# Questions on a nanobody against arsenate reductase

The target is arsenate reductase from Gammaproteobacteria: MLTLYGIKNCDTCRKASKALENKGHAFQFHDLRQDGLSAELLDRWLAELGLATTLNKRSTTWRNLSDEDKAAVEGGDITQAKVLLLANPTLIKRPLLDLGERILVGFKQADYDAL

The starting nanobody, numbered sequentially along its chain, is: EVQLLESGGGEVQPGGSLRLSCAASGFTFSDNMMSWYRQAPGKQREWVSTITSSGLTYYAESVKGRFTISRDNAKNTLYLQMSSLRAEDTAVYYCAAAAFDRGRGPGYGGPAKIYWGQGTLVTVKP

Folding the sequences together gives this model.
């Protein structure tokens, strides 16, 4: 059973869901806003992917952060980043597909076709 | 409740070494990243180092090569080995964790925040 993480009504999340269905994979969708995100799971993502891979700087939420918060995150303060990501799920790149030993970030058809 | 208690601070000469410890409770220590911060007199608190649950380590540029963060999950204890200490390392050092209060139910969107210890003073004398 795979878990696909994302936000409902996200186009890349819909594409990822369809790709999994077309390949016959059993999965559940976890909506980061509605279903939440544990601190422990985010720690795993940050340890596996690093902050740069996990962080969505294209979101308006990132642009609207205080200069202090942006500076802390860009200076490497991963603990402050964790707090911000837990409070603001749109700061997390989506979708994320948890394969156990590795995590796919974003949607690339080729990555999903290879499953 | 989350509790963090630092120890090991003291006075040291330039170039000297100290080892800080932080006893942690009130959360699942082994599943969470742990951090050290410091605050020099008259300055804002600054991040020093983080160790993830998987043991990856991160350091502020000002301490790279001189400080080593480590953890002992069996003892719920975080460490900071400081060496080649300089006057600018004089600060109160804080243990920190970003975690939920256990009584609020992990994973259900309770407020995440950084929990701090009381701090331990490190003074590097001229």
């Amino acid at each position: 059973m795979l878990t696909l993480y994302g936000i409902k009504n996200c186009d890349t999340c819909r594409k990822a869901s369809k790709a999994l269905e077309n390949k016959g994979h059993a999965f559940q969708f976890h909506d980061l806003r509605q279903d939440g995100l544990s601190a422990e799971l985010l720690d795993r993502w940050l340890a596996e992917l690093g902050l740069a891979t996990t962080l969505n700087k294209r979101s308006t939420t990132w642009r609207n952060l205080s200069d202090e918060d942006k500076a802390a995150v860009e200076g490497g303060d991963i603990t402050q980043a964790k707090v911000l990501l837990l409070a603001n799920p749109t700061l997390i790149k989506r979708p994320l597909l948890d394969l156990g030993e590795r995590i796919l970030v974003g949607f690339k058809q080729a990555d999903y076709d290879a499953l | 409740e989350v509790q963090l208690l630092e120890s090991g601070g003291g006075e040291v000469q330039p170039g000297g070494s100290l080892r800080l410890s932080c006893a942690a409770s009130g959360f699942t220590f082994s599943d969470n990243m742990m951090s050290w911060y410091r605050q020099a007199p008259g300055k804002q608190r600054e991040w020093v180092s983080t160790i993830t649950s998987s043991g990856l380590t991160y350091y502020a540029e000002s301490v790279k090569g001189r400080f080593t963060i480590s953890r002992d999950n069996a003892k719920n204890t975080l460490y900071l080995q400081m060496s080649s200490l300089r006057a600018e390392d004089t600060a109160v050092y804080y243990c920190a964790a970003a975690a939920f209060d256990r009584g609020r139910g992990p994973g259900y969107g309770g407020p995440a925040k950084i929990y701090w210890g009381q701090g331990t003073l490190v003074t590097v004398k001229p």

Every structure and change in binding here is a computed prediction, unconfirmed by measurement.

## Round 1: Gly109Ala

Q: Does Gly109Ala make the binder stick better to the target?

A: Yes, predicted binding improves, and the variant becomes the incumbent, the design that further mutations build on. Gly109, in the binder's CDR3 loop, has no steady contact, whereas alanine rests against target Ser38. Its methyl group may add packing and restrain the loop. Nearby, binder Ala112 gains target Val83, while binder Ile114 leaves target Thr79.

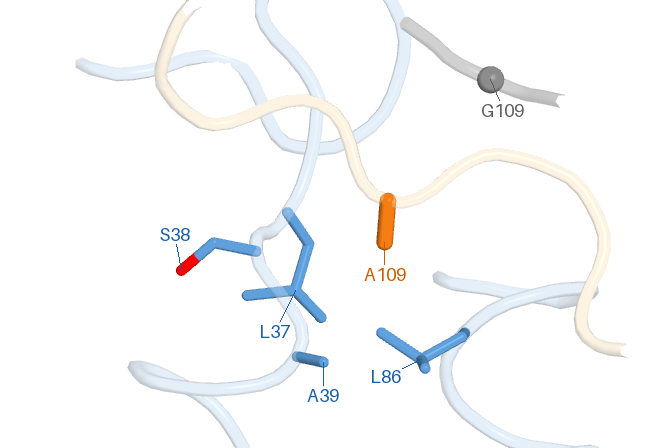
Gly109Ala with the old binder laid onto the new pose: old residue gray, new orange, and target Leu37, Ser38, Ala39 and Leu86 blue. The close-ups each come from a single predicted structure, whose polar contacts are dashed; some don't hold up in repeat predictions, and the text doesn't count them.

## Round 2: Leu56Thr, Ala99Val and Gly107Thr

Q: Is the variant with Leu56Thr, Ala99Val and Gly107Thr a stronger binder than the incumbent?

A: Yes, it is predicted to be stronger, and all three mutations stay. In CDR2, position 56 loosens its contact with target Ala47. In CDR3, position 99 has no steady partner before or after, and 107 trades a backbone hydrogen bond with target Leu37 for glancing contact with Asp35 through Ser38. These contacts do not explain the gain.

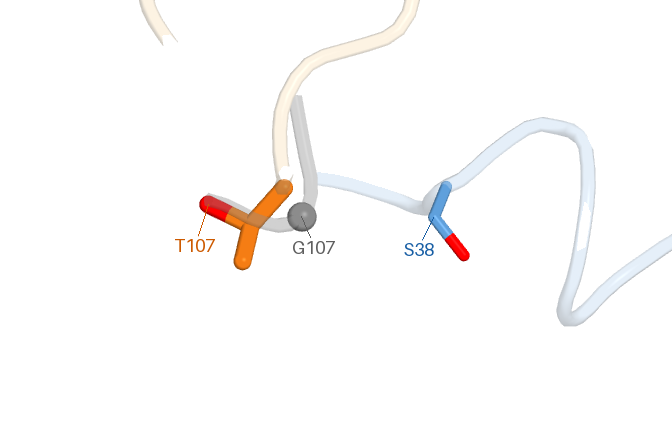
Gly107Thr beside target Ser38.

## Round 3: Ala109Tyr

Q: In which direction, if any, does Ala109Tyr move binding?

A: Downward: predicted binding deteriorates, so alanine stays. In the incumbent, Ala109 shares a backbone hydrogen bond with target Leu37 and nestles against Ser38, Ala39 and Leu86. Tyrosine keeps only Ser38 and Ala39, suggesting that its ring is too bulky for the loop to sit closely.

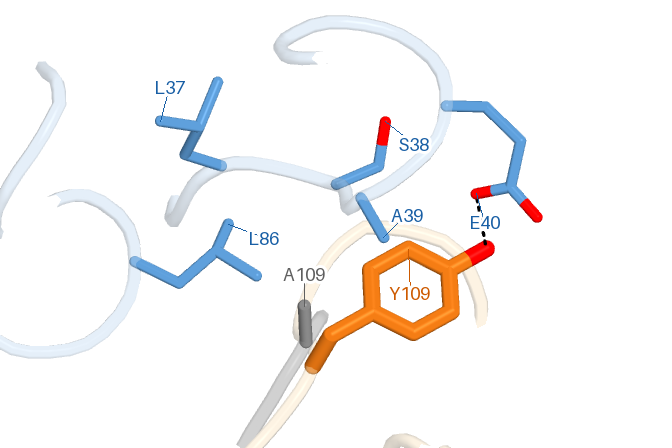
Ala109Tyr with target Leu37, Ser38, Ala39, Glu40 and Leu86.

## Round 4: Phe100Val

Q: What is your view: does Phe100Val help the binder hold on?

A: No, modelled binding worsens, and the incumbent stands. Phe100 in CDR3 lies against target Lys82 and Leu86, while the smaller valine meets Ala39. Binder Ala109 loses target Leu37 and Leu86, binder Met33 loses target Thr79, and binder Asp31 approaches the like charge of target Glu40. These costs may outweigh the new contacts made by binder Tyr58 and Ile114.

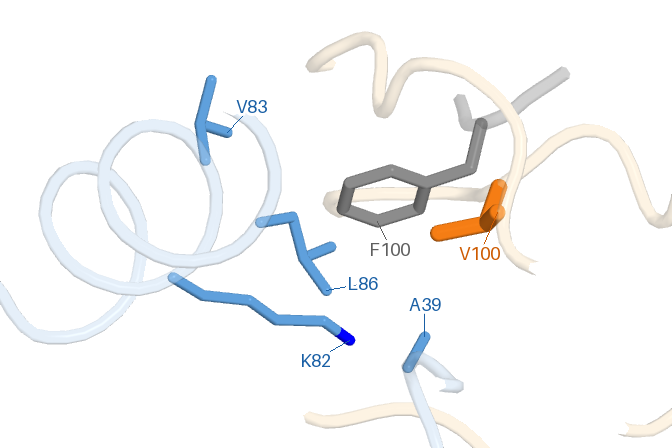
Phe100Val with target Ala39, Lys82, Val83 and Leu86.

## Round 5: Gly103Ser and Ile114Met

Q: Do Gly103Ser and Ile114Met give a stronger binder than the incumbent?

A: Yes, stronger by prediction, and both CDR3 mutations carry forward. Position 103 has no lasting target contact in either form. Ile114 touches target Val83, whereas methionine settles on Thr79, and binder Tyr108 gains target Asp35. A longer, flexible side chain may suit this helix surface, though neither mutation is tested alone.

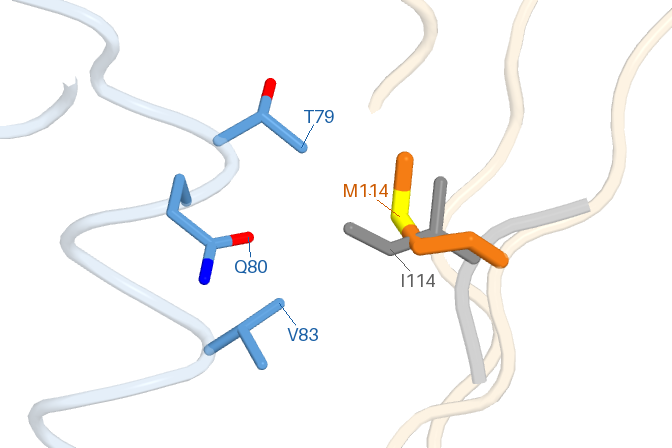
Ile114Met with target Thr79, Gln80 and Val83.

## Round 6: Tyr58Asp and Thr107Leu

Q: Which way does binding go with Tyr58Asp and Thr107Leu?

A: Sharply downward in the prediction, so neither is kept. In the incumbent, Tyr58 of CDR2 leans on target Ile78, and binder Thr107 shares a backbone hydrogen bond with target Ser38. The variant cannot be placed reliably. Replacing a ring with a charge beside hydrophobic Ile78 is a plausible cause, but Thr107Leu may contribute.

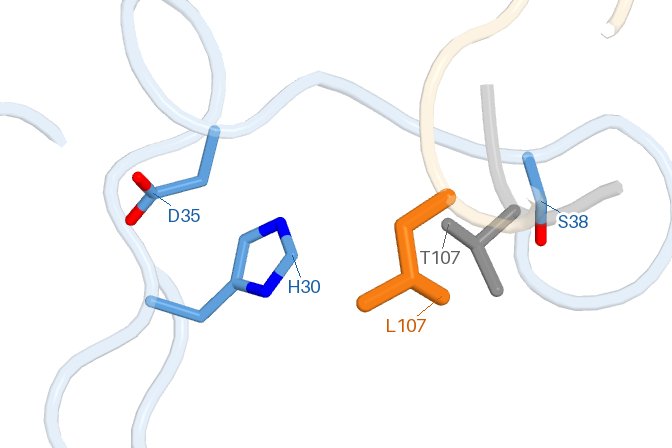
Thr107Leu with target His30, Asp35 and Ser38.

## Round 7: Met33Ser and Ala109Ile

Q: Do Met33Ser and Ala109Ile make the binder stick better?

A: No, computed binding is worse, and both are dropped. Met33 in CDR1 lies against target Thr79 and Lys82, while binder Ala109 engages target Leu37, Ala39 and Leu86. The variant docks differently, with Ser33 hydrogen-bonding to target Glu40 and binder Ile109 touching that same residue. These contacts apparently do not replace what is lost.

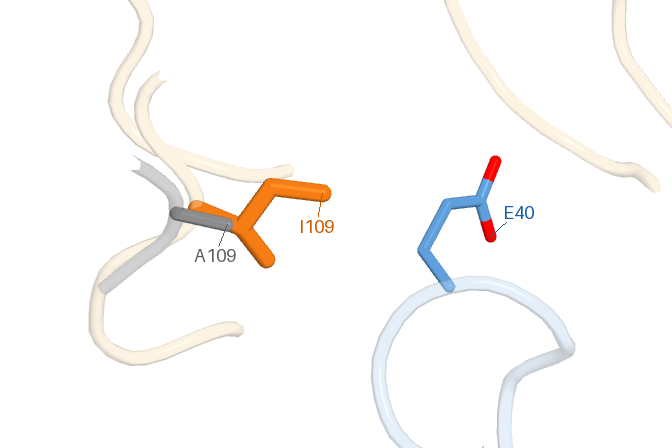
Ala109Ile near target Glu40, with the old binder laid onto the new pose.

## Round 8: Ala98Phe

Q: Is the Ala98Phe variant a stronger binder than the incumbent?

A: No, it is predicted to be far weaker, and alanine remains. Ala98 in CDR3 only grazes target Thr79 and Val83, which might suggest space to fill. With phenylalanine, however, no dependable pose emerges. Any gap is probably too small for an aromatic ring.

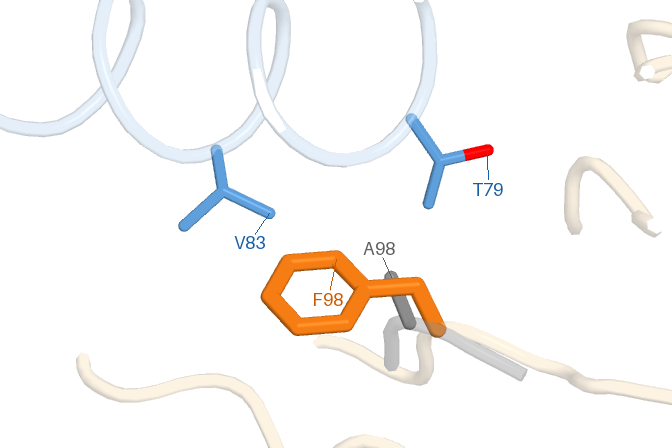
Ala98Phe with target Thr79 and Val83.

## Round 9: Met114Thr

Q: In which direction does Met114Thr shift binding?

A: Downward: predicted binding deteriorates greatly, so methionine stays. Met114 rests on target Thr79, while the threonine variant's placement is uncertain. Both isoleucine and methionine reach this target helix, so threonine may be too short and polar for the job.

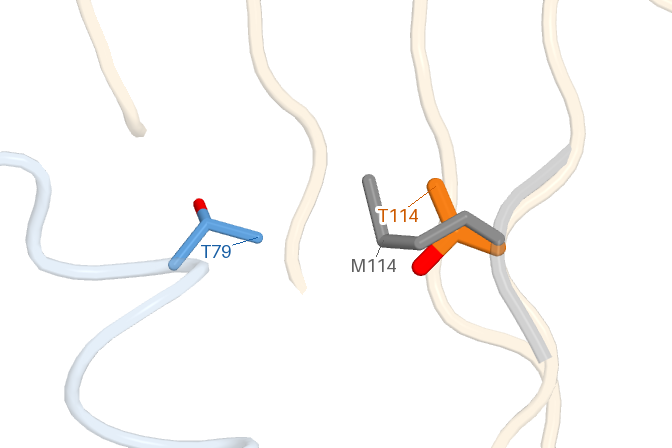
Met114Thr near target Thr79, with the variant laid onto the earlier design's pose.

## Round 10: Met33Leu, Thr107Leu and Ala109Gly

Q: Would you expect Met33Leu, Thr107Leu and Ala109Gly to improve binding?

A: No, modelled binding is much worse, and none is retained. Leu33 preserves the contacts with target Thr79 and Lys82, and the backbone bond of binder residue 107 moves from target Ser38 to Leu37. Gly109 keeps its backbone bond but loses target Ala39 and Leu86. Binder Tyr108 leaves target Asp35 and Gly36, although binder Phe100 picks up Ala39. Poorer CDR3 packing may be responsible, but no single mutation can be blamed.

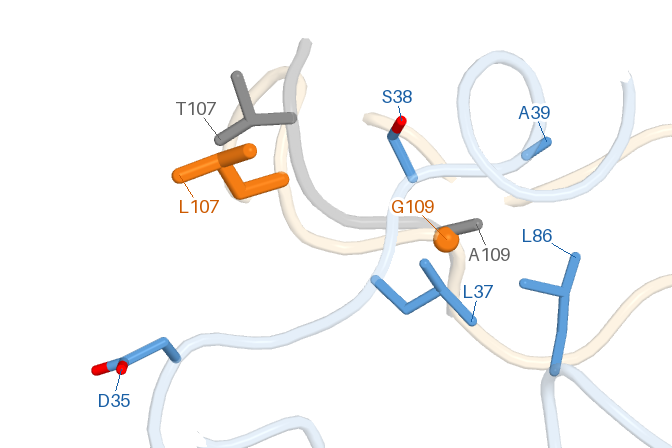
Ala109Gly and Thr107Leu with target Asp35, Leu37, Ser38, Ala39 and Leu86.

## Round 11: Met33Asn and Thr50Val

Q: Does the variant with Met33Asn and Thr50Val bind more strongly than the incumbent?

A: No, far more weakly by prediction, and it is set aside. Thr50 in CDR2 touches target Ile78 and hydrogen-bonds to Thr79, which binder Met33 also contacts. Valine lacks the hydroxyl for that bond, and asparagine is shorter and more polar than methionine. Either could undermine the hold on Thr79, but there is no trustworthy pose to inspect.

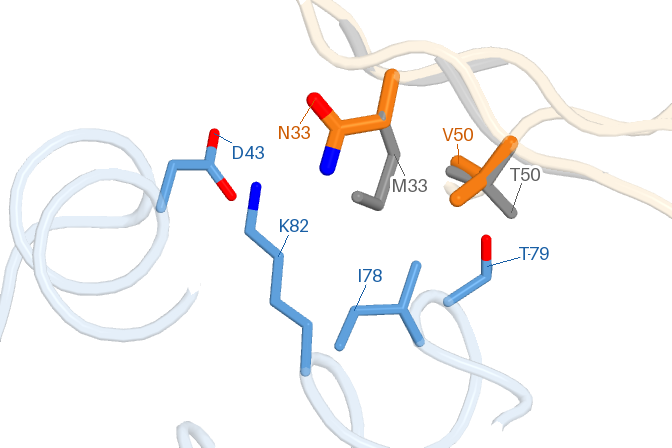
Met33Asn and Thr50Val laid onto the earlier design's pose, with target Asp43, Ile78, Thr79 and Lys82.

## Round 12: Tyr58Asp and Ala109Leu

Q: Which way do Tyr58Asp and Ala109Leu take binding?

A: Steeply downward in the model, and the incumbent holds. Aspartate removes the binder's ring from target Ile78, while leucine adds bulk where alanine fits against target Ala39 and Leu86. Both could plausibly hurt, and the variant has no well-defined placement.

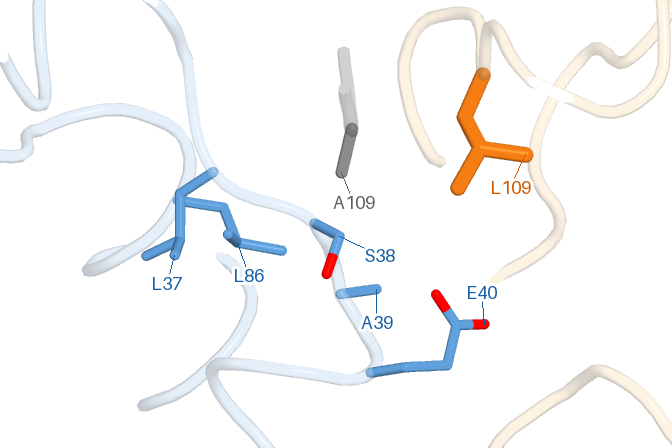
Ala109Leu laid onto the earlier design's pose, with target Leu37, Ser38, Ala39, Glu40 and Leu86.

## Round 13: Met33Gln

Q: Does Met33Gln make the binder stick better?

A: No, it makes predicted binding far worse, so methionine stays. Packing against target Thr79 and Lys82 gives way to a different pose, in which Gln33 hydrogen-bonds to the backbone of target Leu86. Glutamine is about as long as methionine, so this lone mutation suggests that nonpolar character matters here.

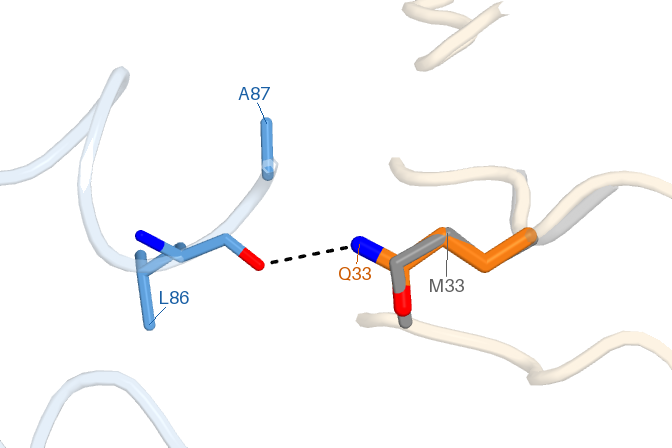
Met33Gln near target Leu86 and Ala87, with the old binder laid onto the new pose.

## Round 14: Thr107Gly and Ala109Gly

Q: Is the variant with Thr107Gly and Ala109Gly stronger than the incumbent?

A: No, it is computed to be much weaker and is discarded. The backbone bonds to target Leu37 and Ser38 survive, and binder Gly107 adds one to target Ala39. Position 109, however, loses its packing against Ala39 and Leu86. Backbone bonds alone seem insufficient, and two extra glycines may make the loop costlier to order.

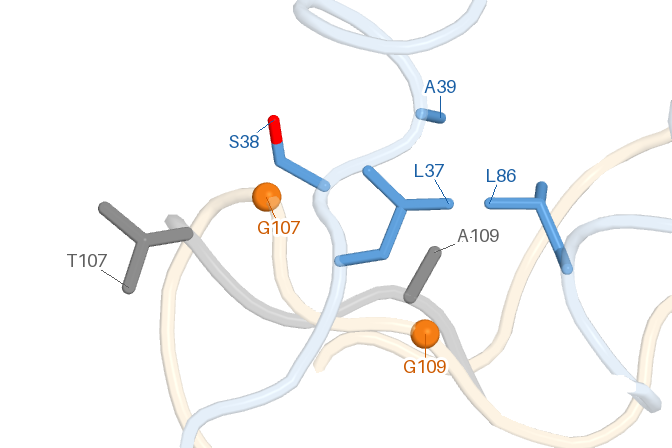
Ala109Gly and Thr107Gly with target Leu37, Ser38, Ala39 and Leu86.

## Round 15: Tyr58Val

Q: For Tyr58Val, what is the direction of any change in binding?

A: Downward, by a large predicted margin, so tyrosine stays. Tyr58 lies on target Ile78, whereas the valine variant finds no convincing pose. Hydrophobicity alone appears inadequate here, and the ring's reach and broad face probably matter.

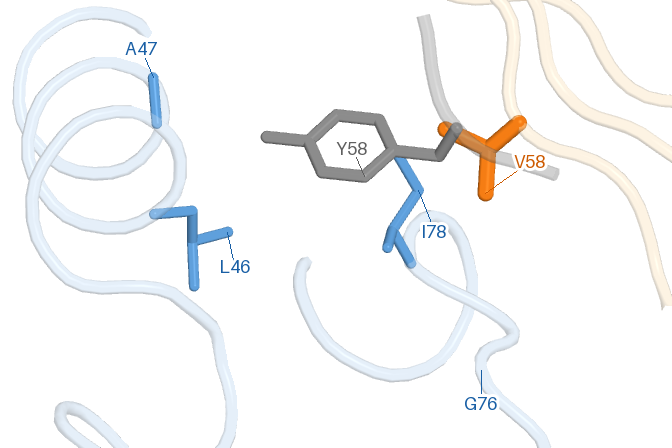
Tyr58Val with target Leu46, Ala47, Gly76 and Ile78.

## Round 16: Asn32Glu and Phe100Val

Q: In your view, do Asn32Glu and Phe100Val help the binder stick?

A: Yes, predicted binding improves, and this becomes the incumbent. Position 32 in CDR1 has no steady contact either way. Val100 gives up target Lys82 and Val83, keeps Leu86 and adds Ala39. Binder Tyr108 gains a hydrogen bond to the backbone of target Arg33, binder Met114 gains target Val83, and binder Ala109 exchanges target Leu86 for Ser38. Phe100Val alone loses in round 4, so its effect seems to depend on context, perhaps the binder's Glu32 or the intervening Ser103 and Met114.

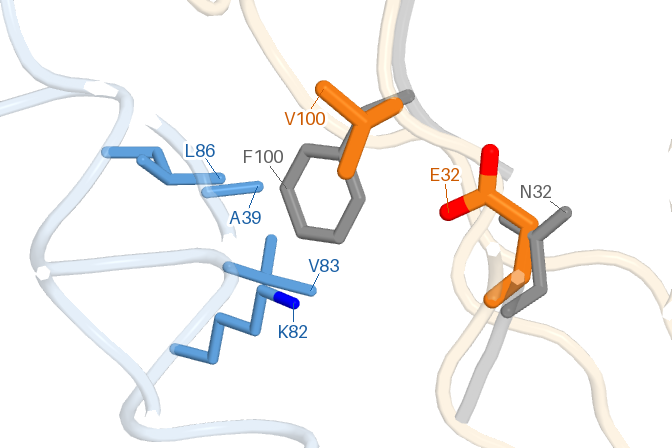
Phe100Val and Asn32Glu with target Ala39, Lys82, Val83 and Leu86.

## Round 17: Tyr58Gly and Ala109Gly

Q: Do Tyr58Gly and Ala109Gly give a stronger binder than the incumbent?

A: No, a far weaker one is predicted, and neither is adopted. Gly58 loses target Ile78 and merely brushes Ala47. Gly109 keeps its bond to target Leu37 but sheds Ser38 and Ala39, while binder Thr107 and Tyr108 lose their hydrogen bonds to the target backbone. Removing both side chains probably loosens two parts of the interface at once.

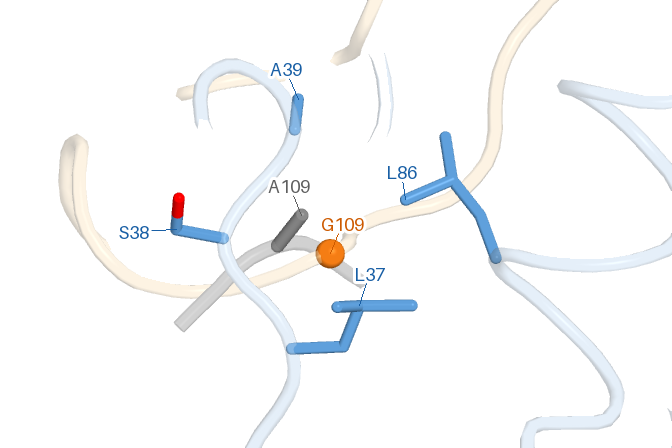
Ala109Gly with target Leu37, Ser38, Ala39 and Leu86.

## What this target wants from a binder

The best design is the round 16 variant, predicted to bind far better than the start. It carries Asn32Glu, Leu56Thr, Ala99Val, Phe100Val, Gly103Ser, Gly107Thr, Gly109Ala and Ile114Met.

Its sequence is: EVQLLESGGGEVQPGGSLRLSCAASGFTFSDEMMSWYRQAPGKQREWVSTITSSGTTYYAESVKGRFTISRDNAKNTLYLQMSSLRAEDTAVYYCAAAVVDRSRGPTYAGPAKMYWGQGTLVTVKP

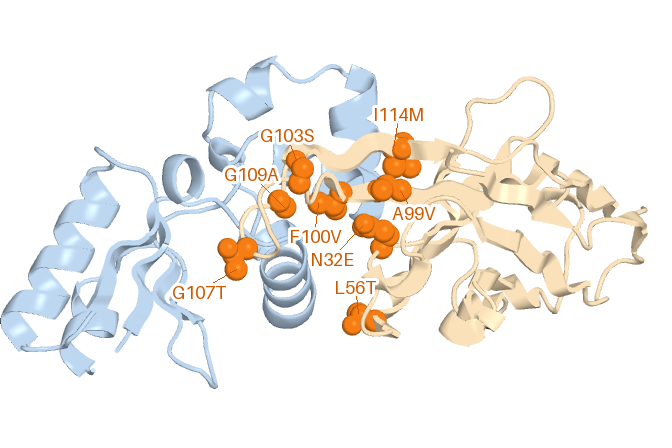
The final complex, with the target pale blue, the binder pale orange and side chains that differ from the start as orange spheres.

The predictions favor a binder that holds two patches. On the first, from target Gly76 to Val83, they favor an aromatic ring at binder position 58 against Ile78, and long nonpolar side chains at 33 and 114 against Thr79 and its neighbors. Binder Ser35 and Thr50 hydrogen-bond to Thr79, and binder Ala112 touches Val83. From the binder's framework, Tyr37 hydrogen-bonds to target Asp77, and Trp47 covers target Gly76 and Asp77.

On the second, from target Arg33 to Glu40, they favor binder Thr107, Tyr108 and Ala109 hydrogen-bonding to the target backbone, with alanine the best size tried at 109. Binder Arg102 forms a salt bridge with target Glu40. Binder Val100 spans target Ala39 and Leu86, though valine is favored only in its final context.

The predictions argue against bulky residues at binder positions 98 and 109, polar replacements at 33 and 114, losing the ring at 58, and combinations that return glycine to 109.